# Replacements in a minibinder against TDP-4-oxo-6-deoxy-alpha-D-glucose-3,4-oxoisomerase

A tryptophan on a β-strand, with phenylalanine and tyrosine nearby, marked the site studied on the bacterial enzyme TDP-4-oxo-6-deoxy-alpha-D-glucose-3,4-oxoisomerase. All binding outcomes here were computed from predicted structures, and none was measured.

Target sequence: MTKIINLPKITDPRGNLTFLQYPNQIPFEIERTFWTYDVPGGEIRGGHAYHKQEEIIIALSGSFDVVITNLDGSVEKYSLNRSYYGLYLPAKTWRHIENFSTNSLALHISSDAFSKDDYIRDFEYLKKLSNE

Starting 88-residue minibinder: MEEIEASYSKKNGRVIYETDDIRIEVLQDENGFVATLGVFYDGLVTIAVFAKKAIVIYTFELDEEDEEEEIEEILEYLLEILEKKLDN

In the starting model, binder A6, L37 and F50 lay against that tryptophan, W35. The binder's sixth strand paired through its backbone with target N16, T18 and L20. Each mutant was made from, and compared with, the best design so far, called the parent.

## 1. I4V + K52R

I4V + K52R left predicted binding essentially unchanged. Binder I4, in the first strand, had grazed target W35 and Y37, and loop residue K52 had grazed target I30. Neither new residue made a steady contact, so apparently little was at stake. The starting design remained the parent.

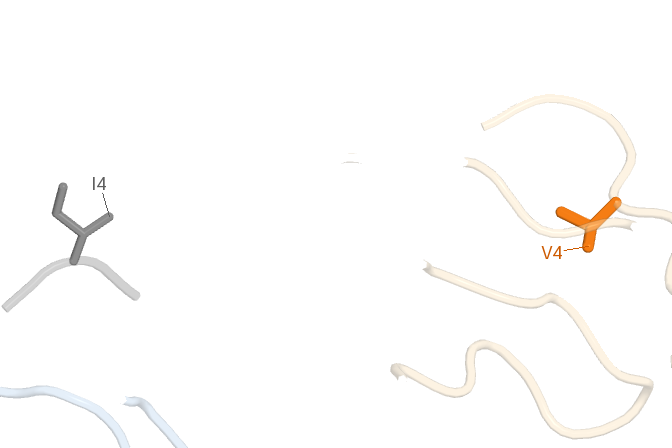
I4V, with the old binder laid onto the new pose, the old side chain gray and the new one orange; target residues, otherwise blue, are too distant to be drawn. These views use one predicted model apiece and draw its polar contacts as dashes; the text counts only contacts that most of the models share.

## 2. A6S + K53F

A6S + K53F was predicted to be tolerated, without benefit, and was not kept. Serine in the first strand gave up alanine's contact with target W35. The loop phenylalanine only brushed target Q21 and Y22, much as lysine had, suggesting that its ring found nowhere to bury itself.

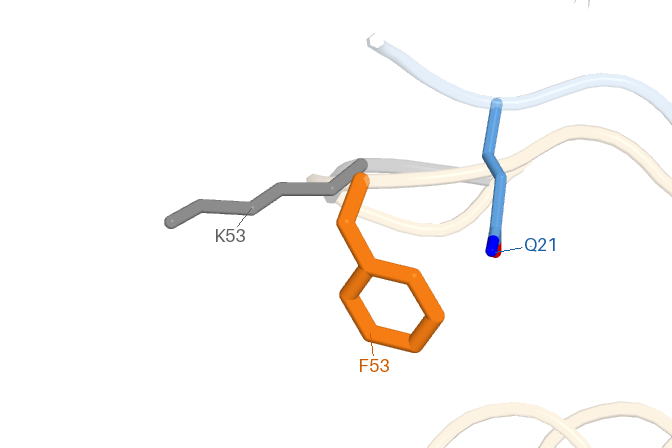
K53F with target Q21.

## 3. T36V + K85L

Predicted affinity was higher with T36V + K85L, which became the parent. In the binder's helix, leucine settled against target F19 and Q21, which lysine had scarcely reached. Valine in the fourth strand added a light contact with target W35. Nonpolar side chains plausibly suited these aromatic neighbors, although neither replacement was tested alone.

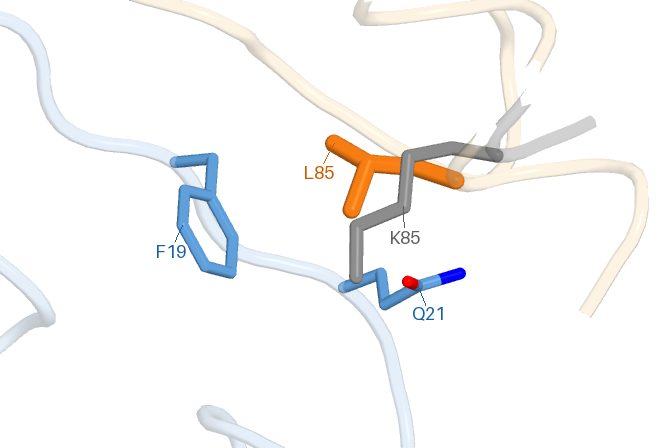
K85L with target F19 and Q21.

## 4. E2S + I55R

E2S + I55R was predicted to be severely damaging, and the complex could not be modelled reliably. Binder E2 had made no steady contact, whereas I55, in the sixth strand, had nestled among target L20, I30 and I109. Placing a charge in that hydrophobic patch was the likelier cause.

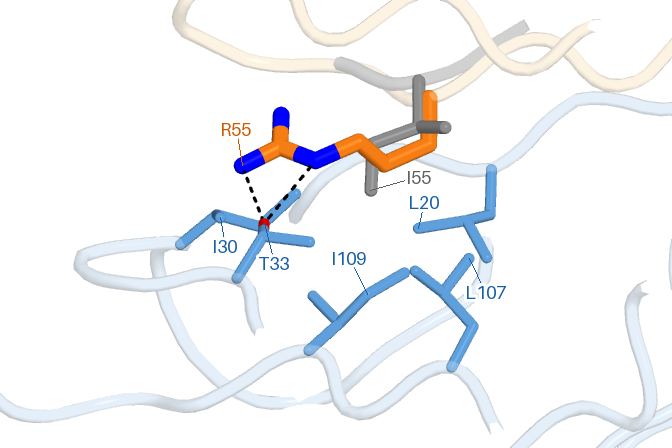
I55R with target L20, I30, T33, L107 and I109.

## 5. F40L + A54I + Y58H

Predicted binding was reduced by F40L + A54I + Y58H, and the binder's placement became uncertain. In the parent, F40 lay against target S61 and N103, and A54 skimmed target L20, Q21 and I30. Binder Y58 hydrogen-bonded to target D12 and covered G15 through L17. The smaller leucine and histidine may have failed to reach these partners, or isoleucine may have crowded the sixth strand.

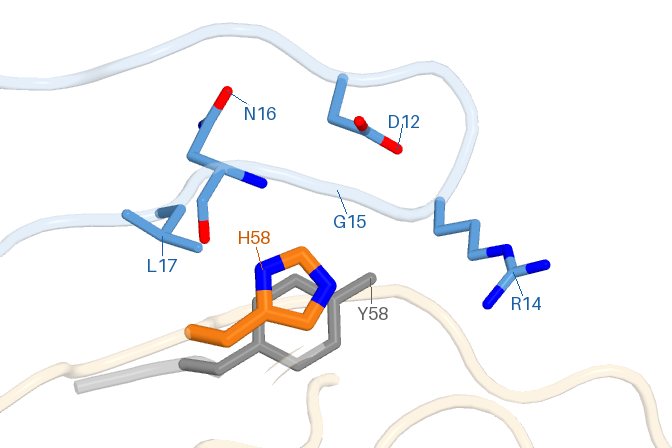
Y58H with target D12, R14, G15, N16 and L17.

## 6. A6V + Y8L + K52R + Y77R

A6V + Y8L + K52R + Y77R was predicted to strengthen binding greatly and became the parent. Binder positions 6 and 8, which had lacked steady contacts, now formed backbone hydrogen bonds with target T33 and E31, respectively. Binder R52 bonded to the backbone of target I30 and formed a salt bridge with E31. In the helix, R77 traded tyrosine's contact with target L17 for a salt bridge with D12.

The gain probably reflected the first strand pairing with the target's strand, supported by complementary charges. No single replacement could be credited, and K52R had made no such contacts in mutant 1, so its role appeared to depend on context.

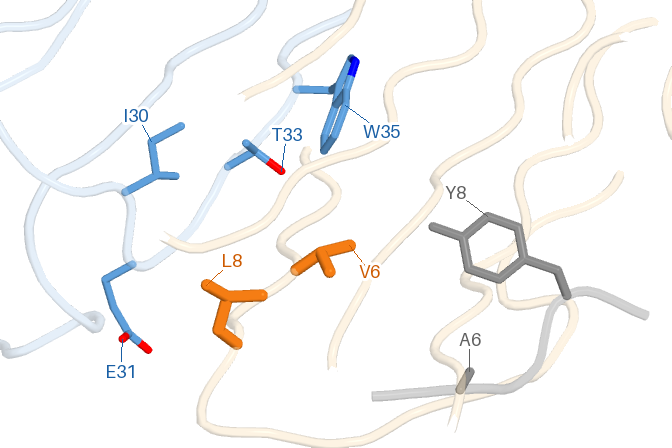
A6V and Y8L with target I30, E31, T33 and W35, the old binder laid onto the new pose.

## 7. I4Q + K53H + A54Y

With I4Q + K53H + A54Y, predicted affinity was much lower, and no dependable arrangement emerged. Binder I4 had paired with the backbone of target W35 and leaned on Y37. Binder K53 had paired with target Y22 beside the acidic E29, and A54 had fitted against target Q21. Lost hydrophobic contact, lost positive charge or added bulk could each have contributed.

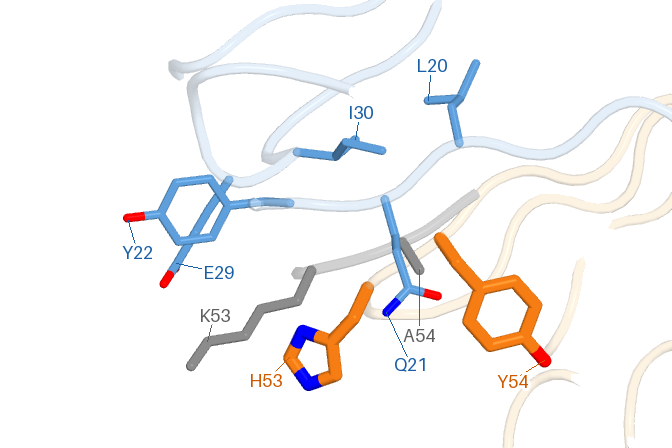
K53H and A54Y with target L20, Q21, Y22, E29 and I30.

## 8. E2K + S7D + L8F

E2K + S7D + L8F was computed to be unfavorable. Binder K2 gained a salt bridge with target D38, and F8 kept the backbone bond to target E31. However, the hydrogen bond from binder S7 to E31 gave way to a close approach of two negative charges, and binder S9 lost its hydrogen bond to the same glutamate. Repulsion there may have outweighed the new salt bridge.

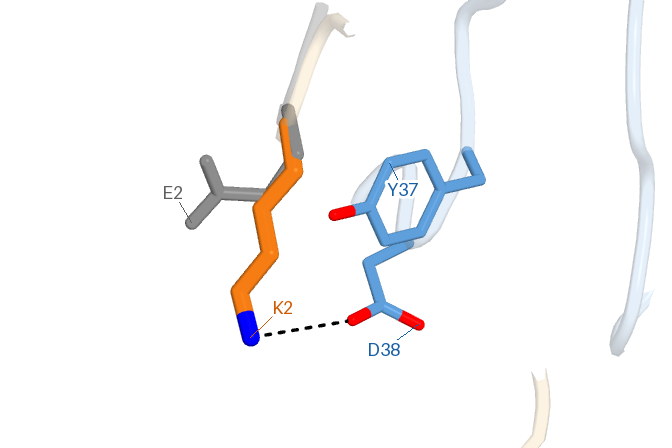
E2K with target Y37 and D38.

## 9. I4V + D21N + T59V

Predicted binding was improved by I4V + D21N + T59V, and all three replacements were carried forward. Binder V4 preserved isoleucine's contacts with target W35 and Y37. Loop residue N21 hydrogen-bonded to target D38, which aspartate would tend to repel. In the sixth strand, V59 kept its backbone bond to target N16 and added a nonpolar contact with L60. The new contacts pointed to the latter two replacements, though neither was isolated.

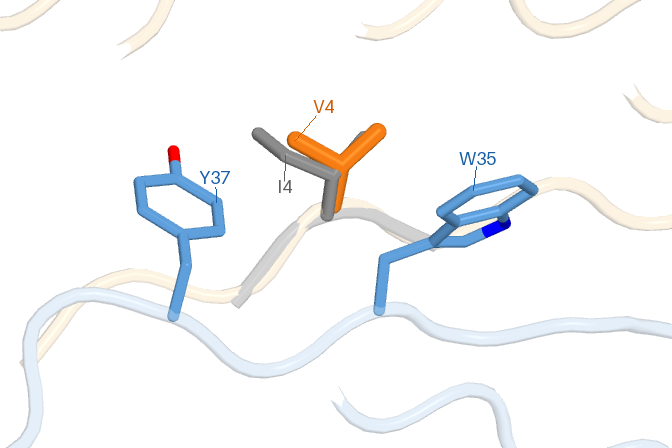
I4V with target W35 and Y37.

## 10. I55L + Y58W + V59Y + N88H

I55L + Y58W + V59Y + N88H was predicted to weaken binding sharply. Binder L55 no longer reached target I30, and W58 lost tyrosine's hydrogen bond to target D12 and its contacts with G15 and N16. The terminal H88 lost only a faint contact with target Q21. Binder Y59 gained a hydrogen bond to target S83, apparently too little to offset a poorer fit along the sixth strand.

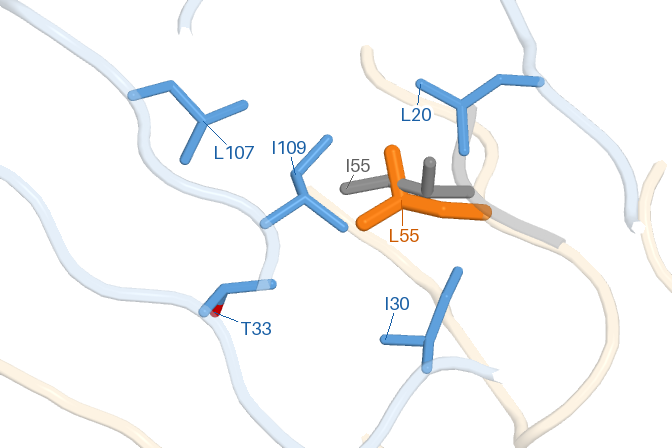
I55L with target L20, I30, T33, L107 and I109.

## 11. E5K + S7M + T19Y + V56S

E5K + S7M + T19Y + V56S was computed to be highly unfavorable and yielded no trustworthy model of the complex. Binder E5 had formed a salt bridge with target R32, and T19 had hydrogen-bonded to target D38, while binder S7 and V56 made only marginal contacts. Lysine facing arginine, or a bulky ring in place of threonine, could have disrupted the interface.

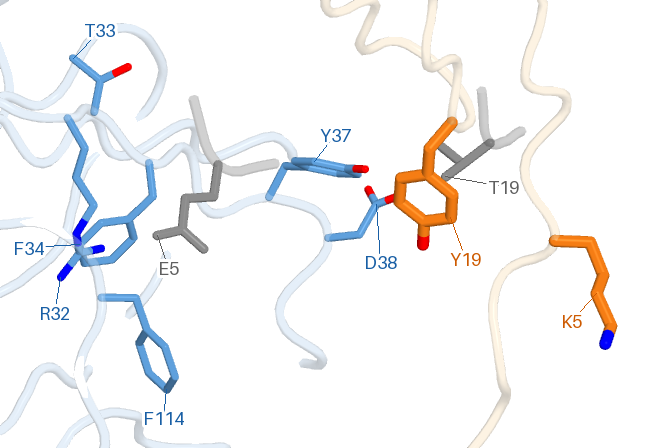
E5K and T19Y with target R32, T33, F34, Y37, D38 and F114, the mutant laid onto the parent's pose.

## 12. I22L + F50M + R52N + E70Q

Predicted affinity was far lower for I22L + F50M + R52N + E70Q. Binder L22 still met target Y37, while M50, in the fifth strand, left target I30 for W35 and L107. Binder N52 and Q70 gave up salt bridges with target E31 and R14, respectively. The first strand also lost its backbone bonds to target T33, W35 and Y37, suggesting that its pairing depended on support from elsewhere in the binder.

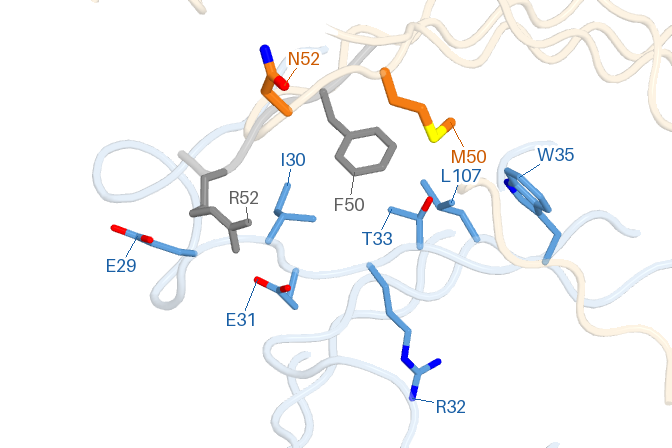
F50M and R52N with target E29 through T33, W35 and L107.

## 13. E3I + V39I

E3I + V39I greatly reduced predicted binding. Binder I3 rested on target F34, as glutamate had, and I39, in the fourth strand, newly reached target L60 and L105. Meanwhile binder S9, F40 and A48 lost contacts with target E31, L105 and W35, respectively. The larger residue 39 may have displaced its neighbors, but the contacts did not clearly explain so large a loss.

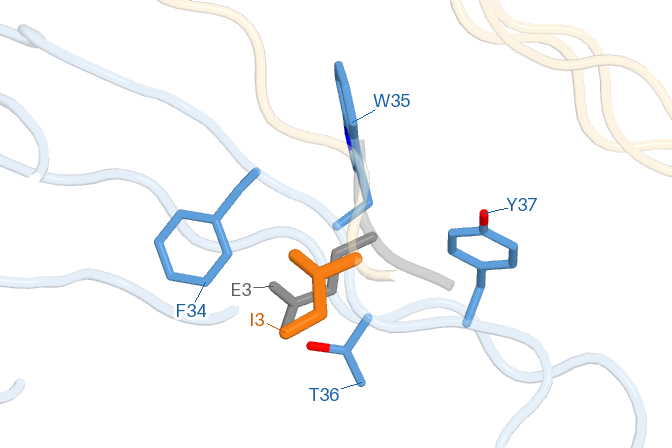
E3I with target F34, W35, T36 and Y37.

## 14. E2K + E3I + S7I

E2K + E3I + S7I was predicted to be damaging. These first-strand positions kept their contacts with target Y37, F34 and, faintly, E31 and R32, offering no direct explanation. Elsewhere, the backbone of binder S9 lost its bond to target E31, and binder F50 and I57 changed hydrophobic partners.

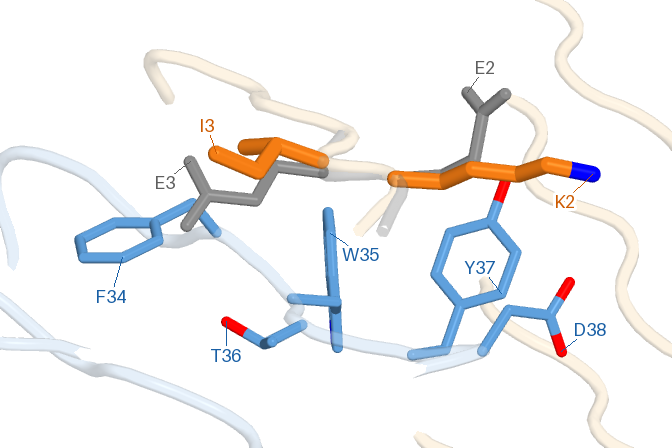
E2K and E3I with target F34 through D38.

## 15. M1E + A54F

For M1E + A54F, predicted affinity was much lower. The binder's first residue lost only a glancing contact with target Y37, and F54 met target Q21, as alanine had. Binder S9, F40 and A48 lost the same contacts as in mutant 13, so the ring may have shifted the binder. Isoleucine and tyrosine at position 54 had also accompanied lower predicted affinity, always alongside other replacements.

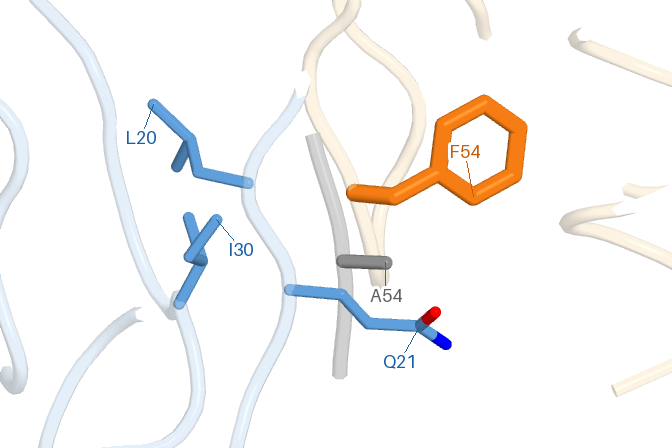
A54F with target L20, Q21 and I30.

## 16. E2K + E3I

E2K + E3I was predicted to weaken binding. Both binder positions came away from the target, losing the backbone bond to Y37 and the contact with F34. The pair was thus unfavorable even without the S7I of mutant 14. One or both glutamates may have helped to position the first strand, although the same replacements had stayed in contact in that mutant.

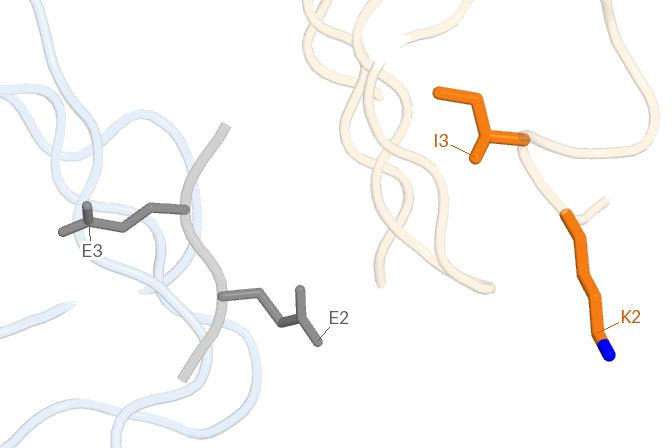
E2K and E3I, the old binder laid onto the new pose, with no target residue near enough to be drawn.

## 17. R52I + I55V

R52I + I55V was computed to be strongly unfavorable. Binder I52 lost the salt bridge with target E31 and the backbone bond to I30. The shorter V55 retained target L20 but fell short of I30 and I109. Backbone bonds from binder E2 and L8 also disappeared, echoing mutant 12 and suggesting that R52 helped to hold the first strand in place.

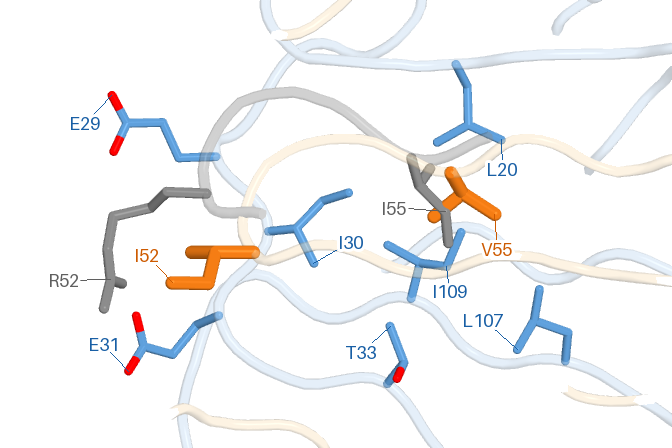
I55V and R52I with target L20, E29, I30, E31, T33, L107 and I109.

## The final design and the target's preferences

Mutant 9 was the best design overall, with a confidently modelled interface and much higher predicted affinity than the start. It carried I4V + A6V + Y8L + D21N + T36V + K52R + T59V + Y77R + K85L.

Final sequence: MEEVEVSLSKKNGRVIYETDNIRIEVLQDENGFVAVLGVFYDGLVTIAVFARKAIVIYVFELDEEDEEEEIEEILERLLEILEKLLDN

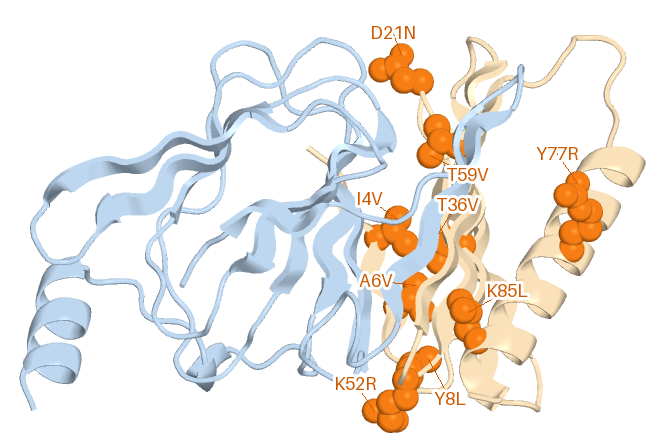
The final complex, with the target pale blue, the binder pale orange and side chains that differ from the start as orange spheres.

The predictions favored a binder that paired its backbone with two stretches of the target. Binder E2, V4, V6 and L8 ran along target Y37 to E31, while binder K53, I55, I57, V59 and E61 ran along target Y22 to R14.

Side-chain preferences were inferred from combined replacements. Aliphatic residues suited binder positions 4, 6, 8 and 59, and isoleucine at 55 best fitted the patch formed by target L20, I30 and I109. Binder V36, F40, F50 and L85 supplied nonpolar cover for target W35, L105, I30 and F19, respectively. Around these contacts, the models favored complementary polar groups: binder R52 with target E31, binder E5 with target R32, binder D66 and E70 with target R14, binder Y58 with target D12, and the binder's neutral T19 and N21 with target D38.

The predictions disfavored mutants with a charged, shorter or differently branched residue at binder position 55, added bulk at 54, or other rings at 58. They also argued against removing binder R52 or the glutamates at 2 and 3, and against placing like charges beside target E31 or R32.